Designing an antibody Fv against an ArsR transcriptional regulator

The binder covers a mostly helical stretch at the N-terminus of an ArsR transcriptional regulator from a mine drainage metagenome. This surface mixes hydrophobic side chains with threonines and acidic residues.

Target sequence: MEELADIIYATTMSEKKLEEYEEEIKKMIVPGEGVFLGDVTDKLKFSQTLLRGLIRRSSSLTIKGYKIDLVQES

Starting design: VH: EVQLVQSGAEVKKPGESLKISCRGSGYTFTSYPIGWVRQMPGKGLEWMGIIILKISETRYSPSFQGQVTISADKSINTAYLQWSSLKASDTAMYYCARLDVRGGRLKFSYAYWGQGTLVTVSS VL: DIQMTQSPSSLSASVGDRVTITCRASQSSEYGLNWYQQKPGKTPKLLIYAADKLQSGVPSRFSGSGSGTDFTLTISSLQPEDFATYYCQQLSNSSTFSFGQGTKVEIK

Predicted complex (target, then binder):
Amino acid sequence: MEELADIIYATTMSEKKLEEYEEEIKKMIVPGEGVFLGDVTDKLKFSQTLLRGLIRRSSSLTIKGYKIDLVQES
Amino acid sequence: EVQLVQSGAEVKKPGESLKISCRGSGYTFTSYPIGWVRQMPGKGLEWMGIIILKISETRYSPSFQGQVTISADKSINTAYLQWSSLKASDTAMYYCARLDVRGGRLKFSYAYWGQGTLVTVSS
Amino acid sequence: DIQMTQSPSSLSASVGDRVTITCRASQSSEYGLNWYQQKPGKTPKLLIYAADKLQSGVPSRFSGSGSGTDFTLTISSLQPEDFATYYCQQLSNSSTFSFGQGTKVEIK
């Protein structure tokens, strides 16, 4: 998988497409537990680089260790 | 109304430094990478390198690695190309261009270009 | 790394001719090949992206085709404003891009 190309795709993606992926990922989150990065990459056929790039742009999702979870209000 | 506006023509002597600019407007500047392209007089287009503004990373063509520096100032929506010591062989037209992703995941194209900056280096 | 080789390097044609320019990649990929037009003293202009998709505002006499290693730009009926140099371009690897050497289309 092309590492820099994945970074460019993630960073240049339209807001609408980002929102579509965000909603897909949110459906996979188990309340209180999150979802493993590996399960998301397998489901969506993403590289880890692409997935991390998407989450970096997200205001509603975050990475904690090897999992994705919802951003908590603080 | 996406626009890339480059700094004006430069006439320089060998050994001098130079920093030319490319200012983006009409879009969210940091959302798209900026590439730089050289065209020597009478020659073809040569890709020099790119800056991915959102993460402040650069990549260079092997031919240009160590020869130029690509940078940006996000606060003023501007990318730069610079030389520490110009050579006569740096005489060329220099374009900046915005990289878009269209038609697929690995489908990258340059749809928006600056007007070019002519750099002339002579004794 | 993927190199792009265009042919021919130049050609002469008359208004109304069908013109075909080819671009060969040194290896196959899933990258998108683009075609650009450049007139003397002017900025390059994107014509075709992702091998076969027409950029907004580009006349329909321009078309692109091909996949893998062999790509073609076709002008179905050459117009006076089409005399220019044409470049193909795509990723050369995961981090860099390359242009073909260009094809100059001249009036006969």

Every structure and binding outcome here is computed, and nothing has been measured. Binder residues are marked VH or VL and numbered sequentially along each chain, without an antibody numbering scheme; unmarked residues belong to the target. Each candidate is built on the running best, initially the starting design.

Is predicted binding up, down or flat after VH Ile52Trp with VH Arg105Tyr? Down. Originally, VH Ile52 rests against Leu4 and Ile8, while VH Arg105 lies on Tyr9 and forms a salt bridge with Asp6. The candidate has no reliable pose and is dropped. Crowding by tryptophan or loss of the positive charge could be responsible.

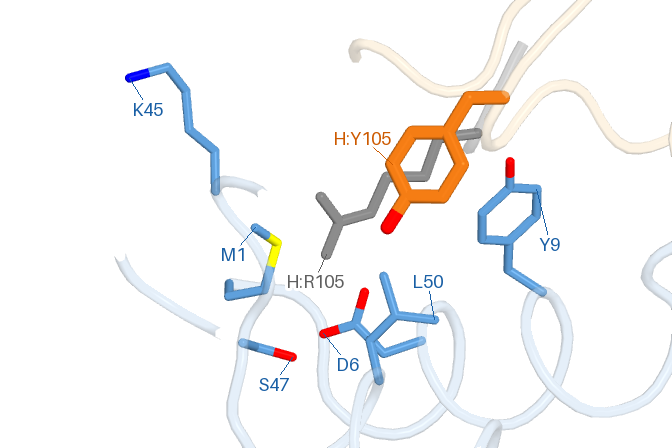
VH Arg105Tyr, overlaid on the earlier design's pose near Asp6 and Tyr9, with the old side chain gray, the new one orange and target residues blue. In every panel, a dashed line is a polar contact in that particular model; the text follows the consensus of the predictions, so the two can differ.

Does the VH Ile52Asn candidate gain or lose predicted affinity compared with the running best? Neither, so isoleucine stays. Asparagine gives up Leu4 and Ile8 for a hydrogen bond to Thr11. VH Lys54 also bonds to the Thr11 backbone, and VH Ile55 shifts from Ile7 to Thr11. Polar gains seem to balance hydrophobic losses.

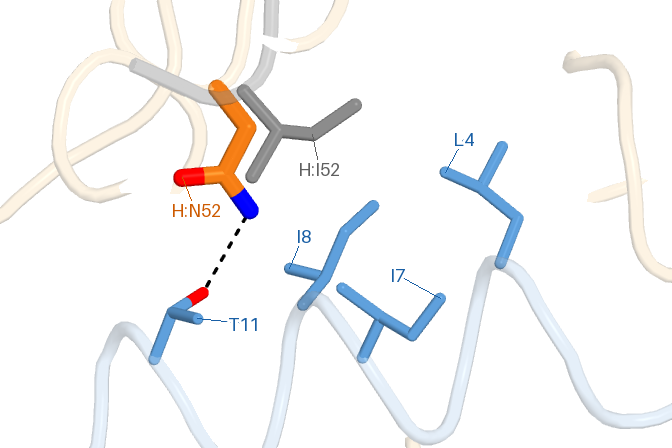
VH Ile52Asn with Leu4, Ile7, Ile8 and Thr11.

What happens to predicted affinity when VH Ser31Thr is introduced? It holds steady, and serine stays. Both side chains only graze Thr11 and Thr12, so the extra methyl group probably has little to grip.

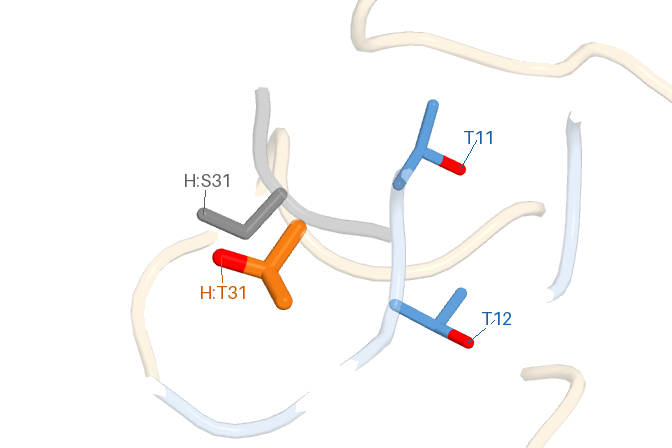
VH Ser31Thr beside Thr11 and Thr12.

Does VH Leu106Arg send modelled binding up or down, or leave it flat? Up, by a large margin, making this the running best. Leucine merely brushes Glu2 and Ala5, whereas arginine takes over the Asp6 salt bridge from VH Arg105. VH Ile52 and VH Ile55 leave Leu4 and Ile7 for Thr11, and VL Leu91 meets Ala5. This position may be better placed to pair with the acid, letting the wider interface resettle.

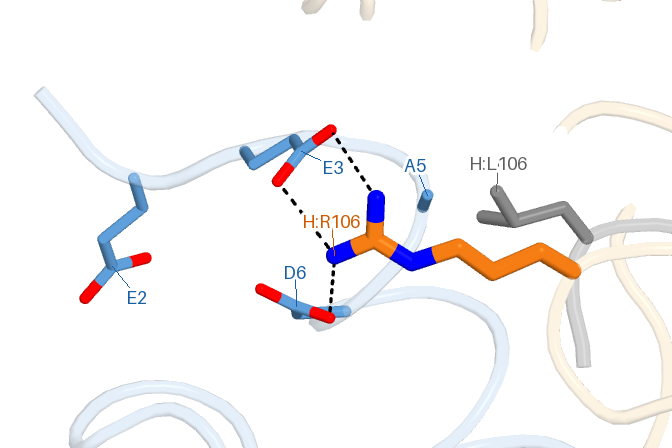
VH Leu106Arg with Glu2, Glu3, Ala5 and Asp6.

Is the VL Ser94Asp candidate expected to gain or lose affinity? Neither, and serine is kept. It touches Glu3 and makes a backbone-to-backbone hydrogen bond with Leu4, while aspartate finds no lasting partner, perhaps because the surface is already acidic. New contacts from VL Tyr31 to Ala5 and VL Ser95 to Leu4 may compensate.

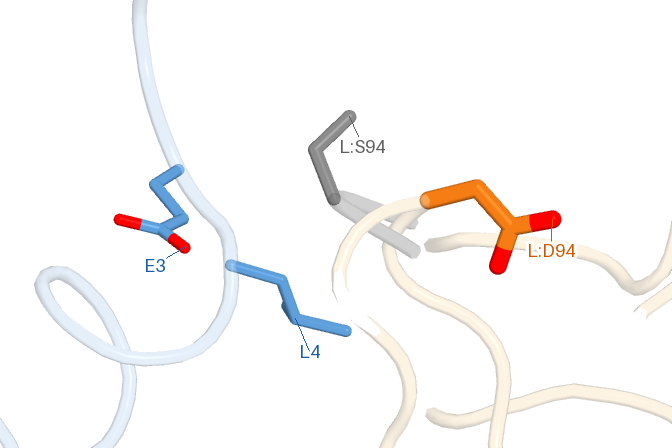
VL Ser94Asp near Glu3 and Leu4.

What happens to computed affinity when VH Arg105Ile and VL Asn93Ser enter together? It rises, and both are carried forward. VH Arg105 lies against Tyr9 and Leu50 and bonds to the Lys45 backbone; isoleucine keeps only Tyr9. VL Asn93 has no stable contact, and serine just skims Met1. Meanwhile, VH Ile52 regains Ile8, and VH Arg106 settles against Ala5 and Tyr9. A closer fit along the helix may explain the gain, but neither mutation can be credited alone.

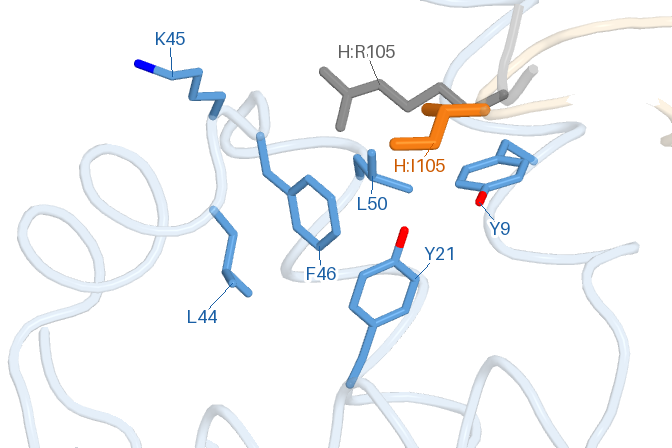
VH Arg105Ile with Tyr9, Lys45 and Leu50.

Up, down or flat: where does predicted binding go after VH Tyr32His? Flat, so tyrosine remains. Either ring leans on Thr12, suggesting that the smaller one covers it well enough.

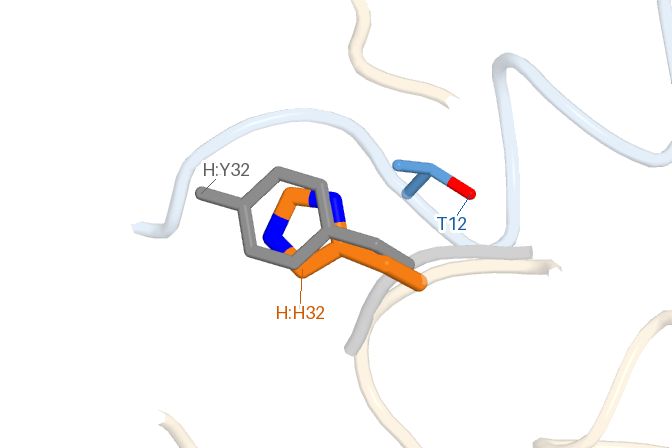
VH Tyr32His beside Thr12.

Does the VH Lys54Arg candidate gain or lose modelled affinity? It gains, and becomes the running best. Lysine touches Thr11; arginine keeps that contact, adds a hydrogen bond to the Thr11 backbone and lies against Arg57. Both place a positive charge near Arg57, but the longer reach and hydrogen-bonding guanidinium group of arginine apparently outweigh any repulsion.

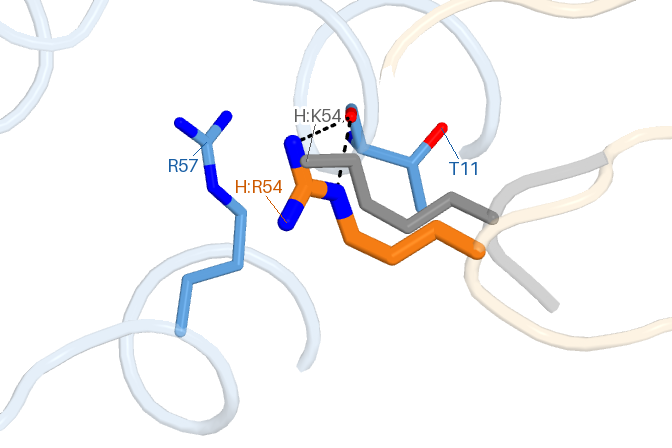
VH Lys54Arg with Thr11 and Arg57.

How does predicted affinity respond to VH Tyr32Thr with VH Arg54Phe? It falls steeply, and both are discarded. Threonine still meets Thr12. Phenylalanine still touches Thr11 and Arg57 but cannot make the backbone hydrogen bond, and VH Ile52 and VH Ile55 lose Thr11. A loosened grip around Thr11 is a plausible cause, though either mutation could contribute.

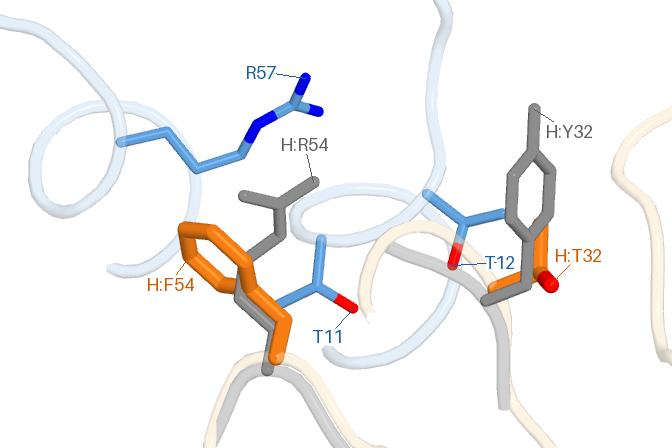
VH Arg54Phe and VH Tyr32Thr with Thr11, Thr12 and Arg57.

Is computed binding up, down or flat after VH Phe108Tyr? Flat, and phenylalanine stays. Both rings sit against Ala5, Ile8 and Tyr9, and the new hydroxyl bonds to the backbone of Ala5 and Tyr9. That benefit may be cancelled as VH Ile52 loses Ile8, VH Arg106 loses Tyr9 and VL Tyr31 loses Ala5.

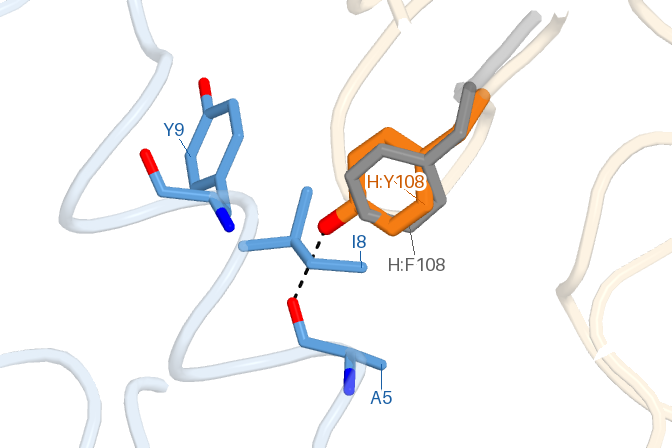
VH Phe108Tyr with Ala5, Ile8 and Tyr9.

Does the VH Tyr32Asn candidate gain or lose predicted affinity? Neither, and it is set aside. Asparagine hardly reaches Thr12, where tyrosine makes full contact, so that contact probably contributes little.

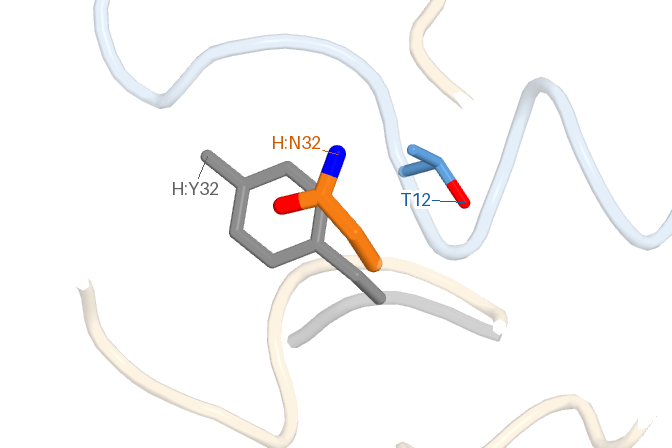
VH Tyr32Asn near Thr12.

What happens to modelled affinity with VH Tyr32Leu and VL Ser94Leu? It falls, and neither is kept. VH Leu32 preserves the Thr12 contact, while VL Leu94 trades the backbone bond with Leu4 for contact with Met1. The aspartate candidate lost that bond without penalty, so its loss alone is an incomplete explanation, and the two mutations' effects cannot be separated.

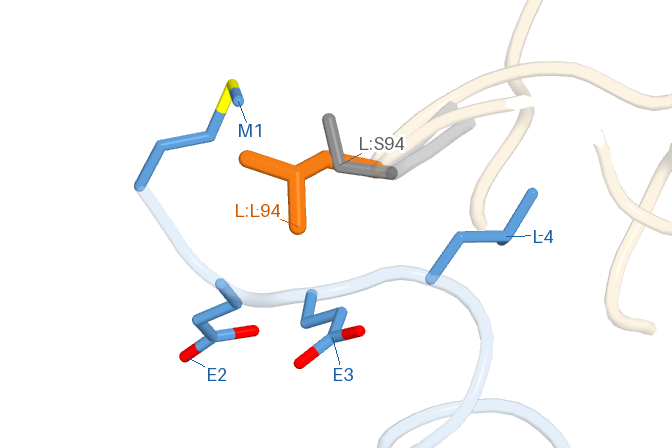
VL Ser94Leu with Met1, Glu2, Glu3 and Leu4.

Do VH Ser31Tyr and VL Leu91Tyr move predicted binding up or down, or leave it flat? It stays flat, and neither is adopted. VH Tyr31 brushes Glu15 as well as Thr11 and Thr12. VL Tyr91 keeps leucine's contacts with Leu4 and Ala5 and adds a hydrogen bond to the Ala5 backbone. VH Arg59 picks up Leu4, but VH Tyr32 loses Thr12. The larger rings seem to redistribute contact without net benefit.

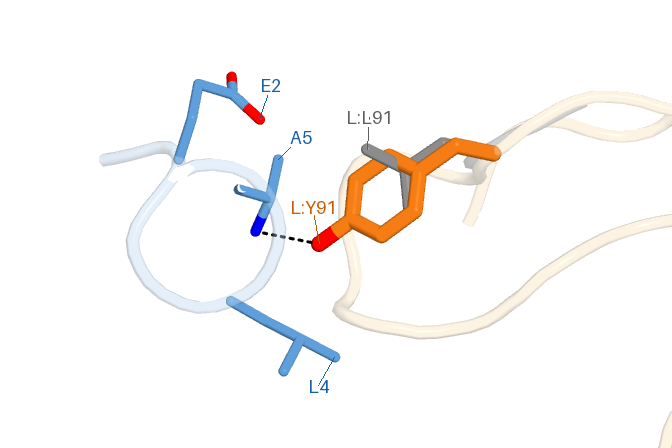
VL Leu91Tyr with Glu2, Leu4 and Ala5.

Is affinity expected to be gained or lost with VL Ser93Gly? Neither, and serine stays. In this comparison neither residue holds a steady contact with the target, so removing the side chain probably costs little.

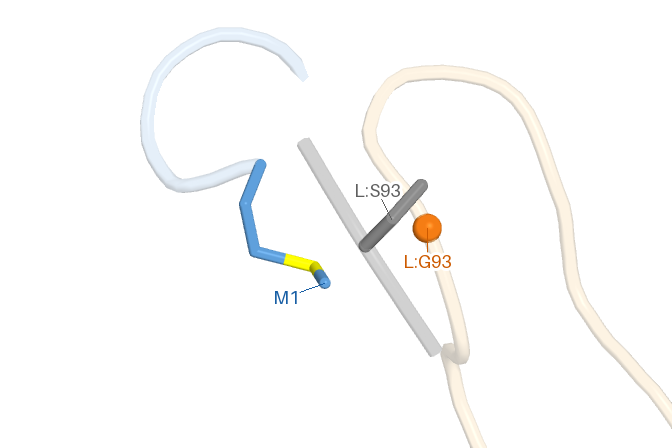
VL Ser93Gly near Met1.

What becomes of predicted affinity when VH Arg54Asp is introduced? It falls sharply, and arginine is retained. An acid might seem a natural partner for Arg57, yet the candidate yields no trustworthy pose. Aspartate is short and cannot donate arginine's hydrogen bond to the Thr11 backbone, which may matter more than matching charges.

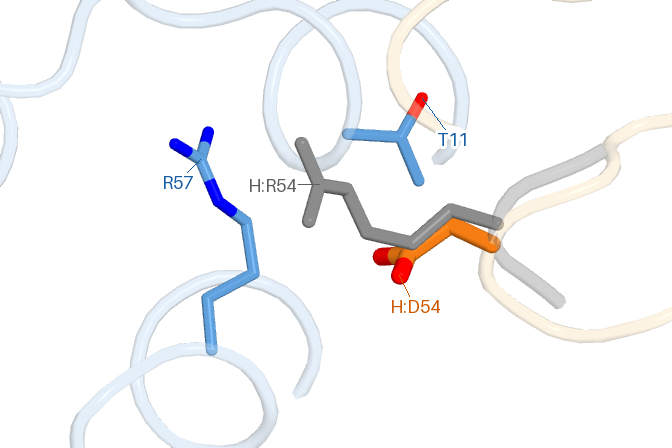
VH Arg54Asp with Thr11 and Arg57.

Is modelled binding up, down or flat after VH Arg54Leu? Down, so arginine stays again. Leucine keeps contact with Thr11 and Arg57 and removes the like-charge pairing, but forfeits the backbone hydrogen bond. Hydrophobic contact alone appears insufficient here.

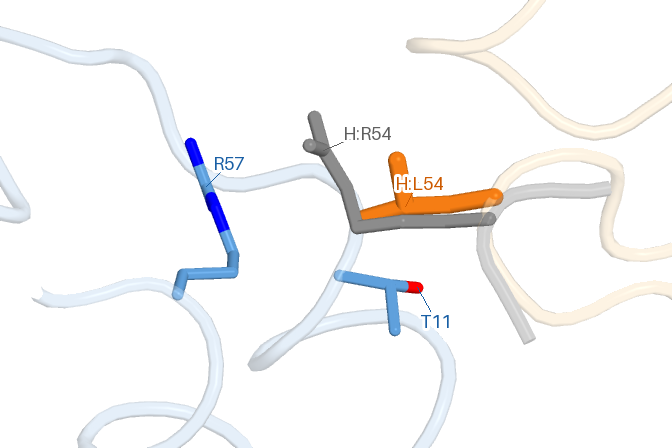
VH Arg54Leu with Thr11 and Arg57.

Does the VH Ile105Val candidate gain or lose computed affinity? Neither, and isoleucine remains. Both branched side chains rest on Tyr9, so isoleucine's extra carbon seems dispensable.

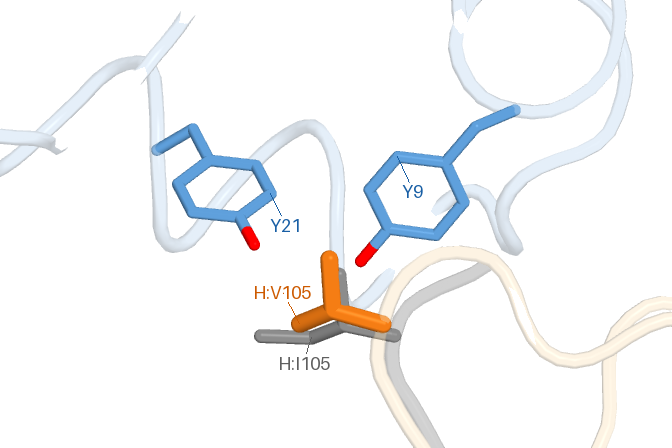
VH Ile105Val with Tyr9 and Tyr21.

The best design overall carries VH Lys54Arg, VH Arg105Ile, VH Leu106Arg and VL Asn93Ser. It is predicted to bind far better than the starting design, with moderate confidence in the modelled interface.

Final design: VH: EVQLVQSGAEVKKPGESLKISCRGSGYTFTSYPIGWVRQMPGKGLEWMGIIILRISETRYSPSFQGQVTISADKSINTAYLQWSSLKASDTAMYYCARLDVRGGIRKFSYAYWGQGTLVTVSS VL: DIQMTQSPSSLSASVGDRVTITCRASQSSEYGLNWYQQKPGKTPKLLIYAADKLQSGVPSRFSGSGSGTDFTLTISSLQPEDFATYYCQQLSSSSTFSFGQGTKVEIK

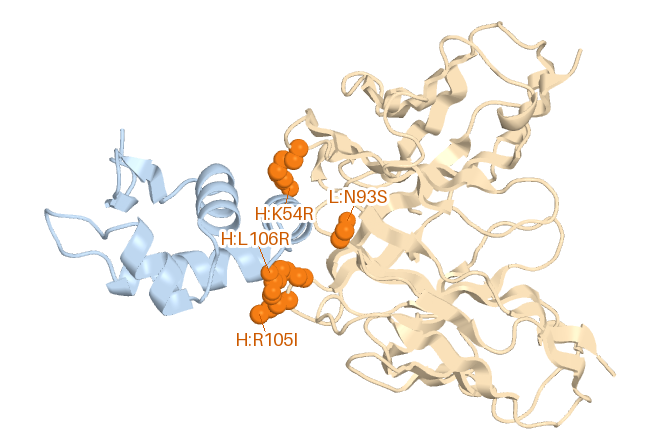
The whole final complex, with the target pale blue, the binder pale orange and side chains that differ from the start as orange spheres.

What does this target want from a binder? The predictions favor an arginine on each side of a hydrophobic patch. VH Arg106 pairs with Asp6, while VH Arg54 bonds to the Thr11 backbone, supported by VH Ile52 and VH Ile55. Between them, VH Phe108, VH Leu99, VH Val101, VL Leu91 and VL Phe97 cover Leu4, Ala5, Ile8 and Tyr9, although most of these were never varied alone. With VH Arg106 in place, a branched hydrophobic residue at VH 105, either isoleucine or valine, suits Tyr9.

VH 31, VH 32 and VL 93 tolerate the single mutations tried, and extra hydrogen bonds from tyrosine at VH 108 or VL 91 bring no clear predicted gain. The predictions argue against an acidic or purely hydrophobic residue at VH 54, despite the nearby Arg57. They also disfavor VH Trp52 combined with VH Tyr105, and VH Leu32 combined with VL Leu94.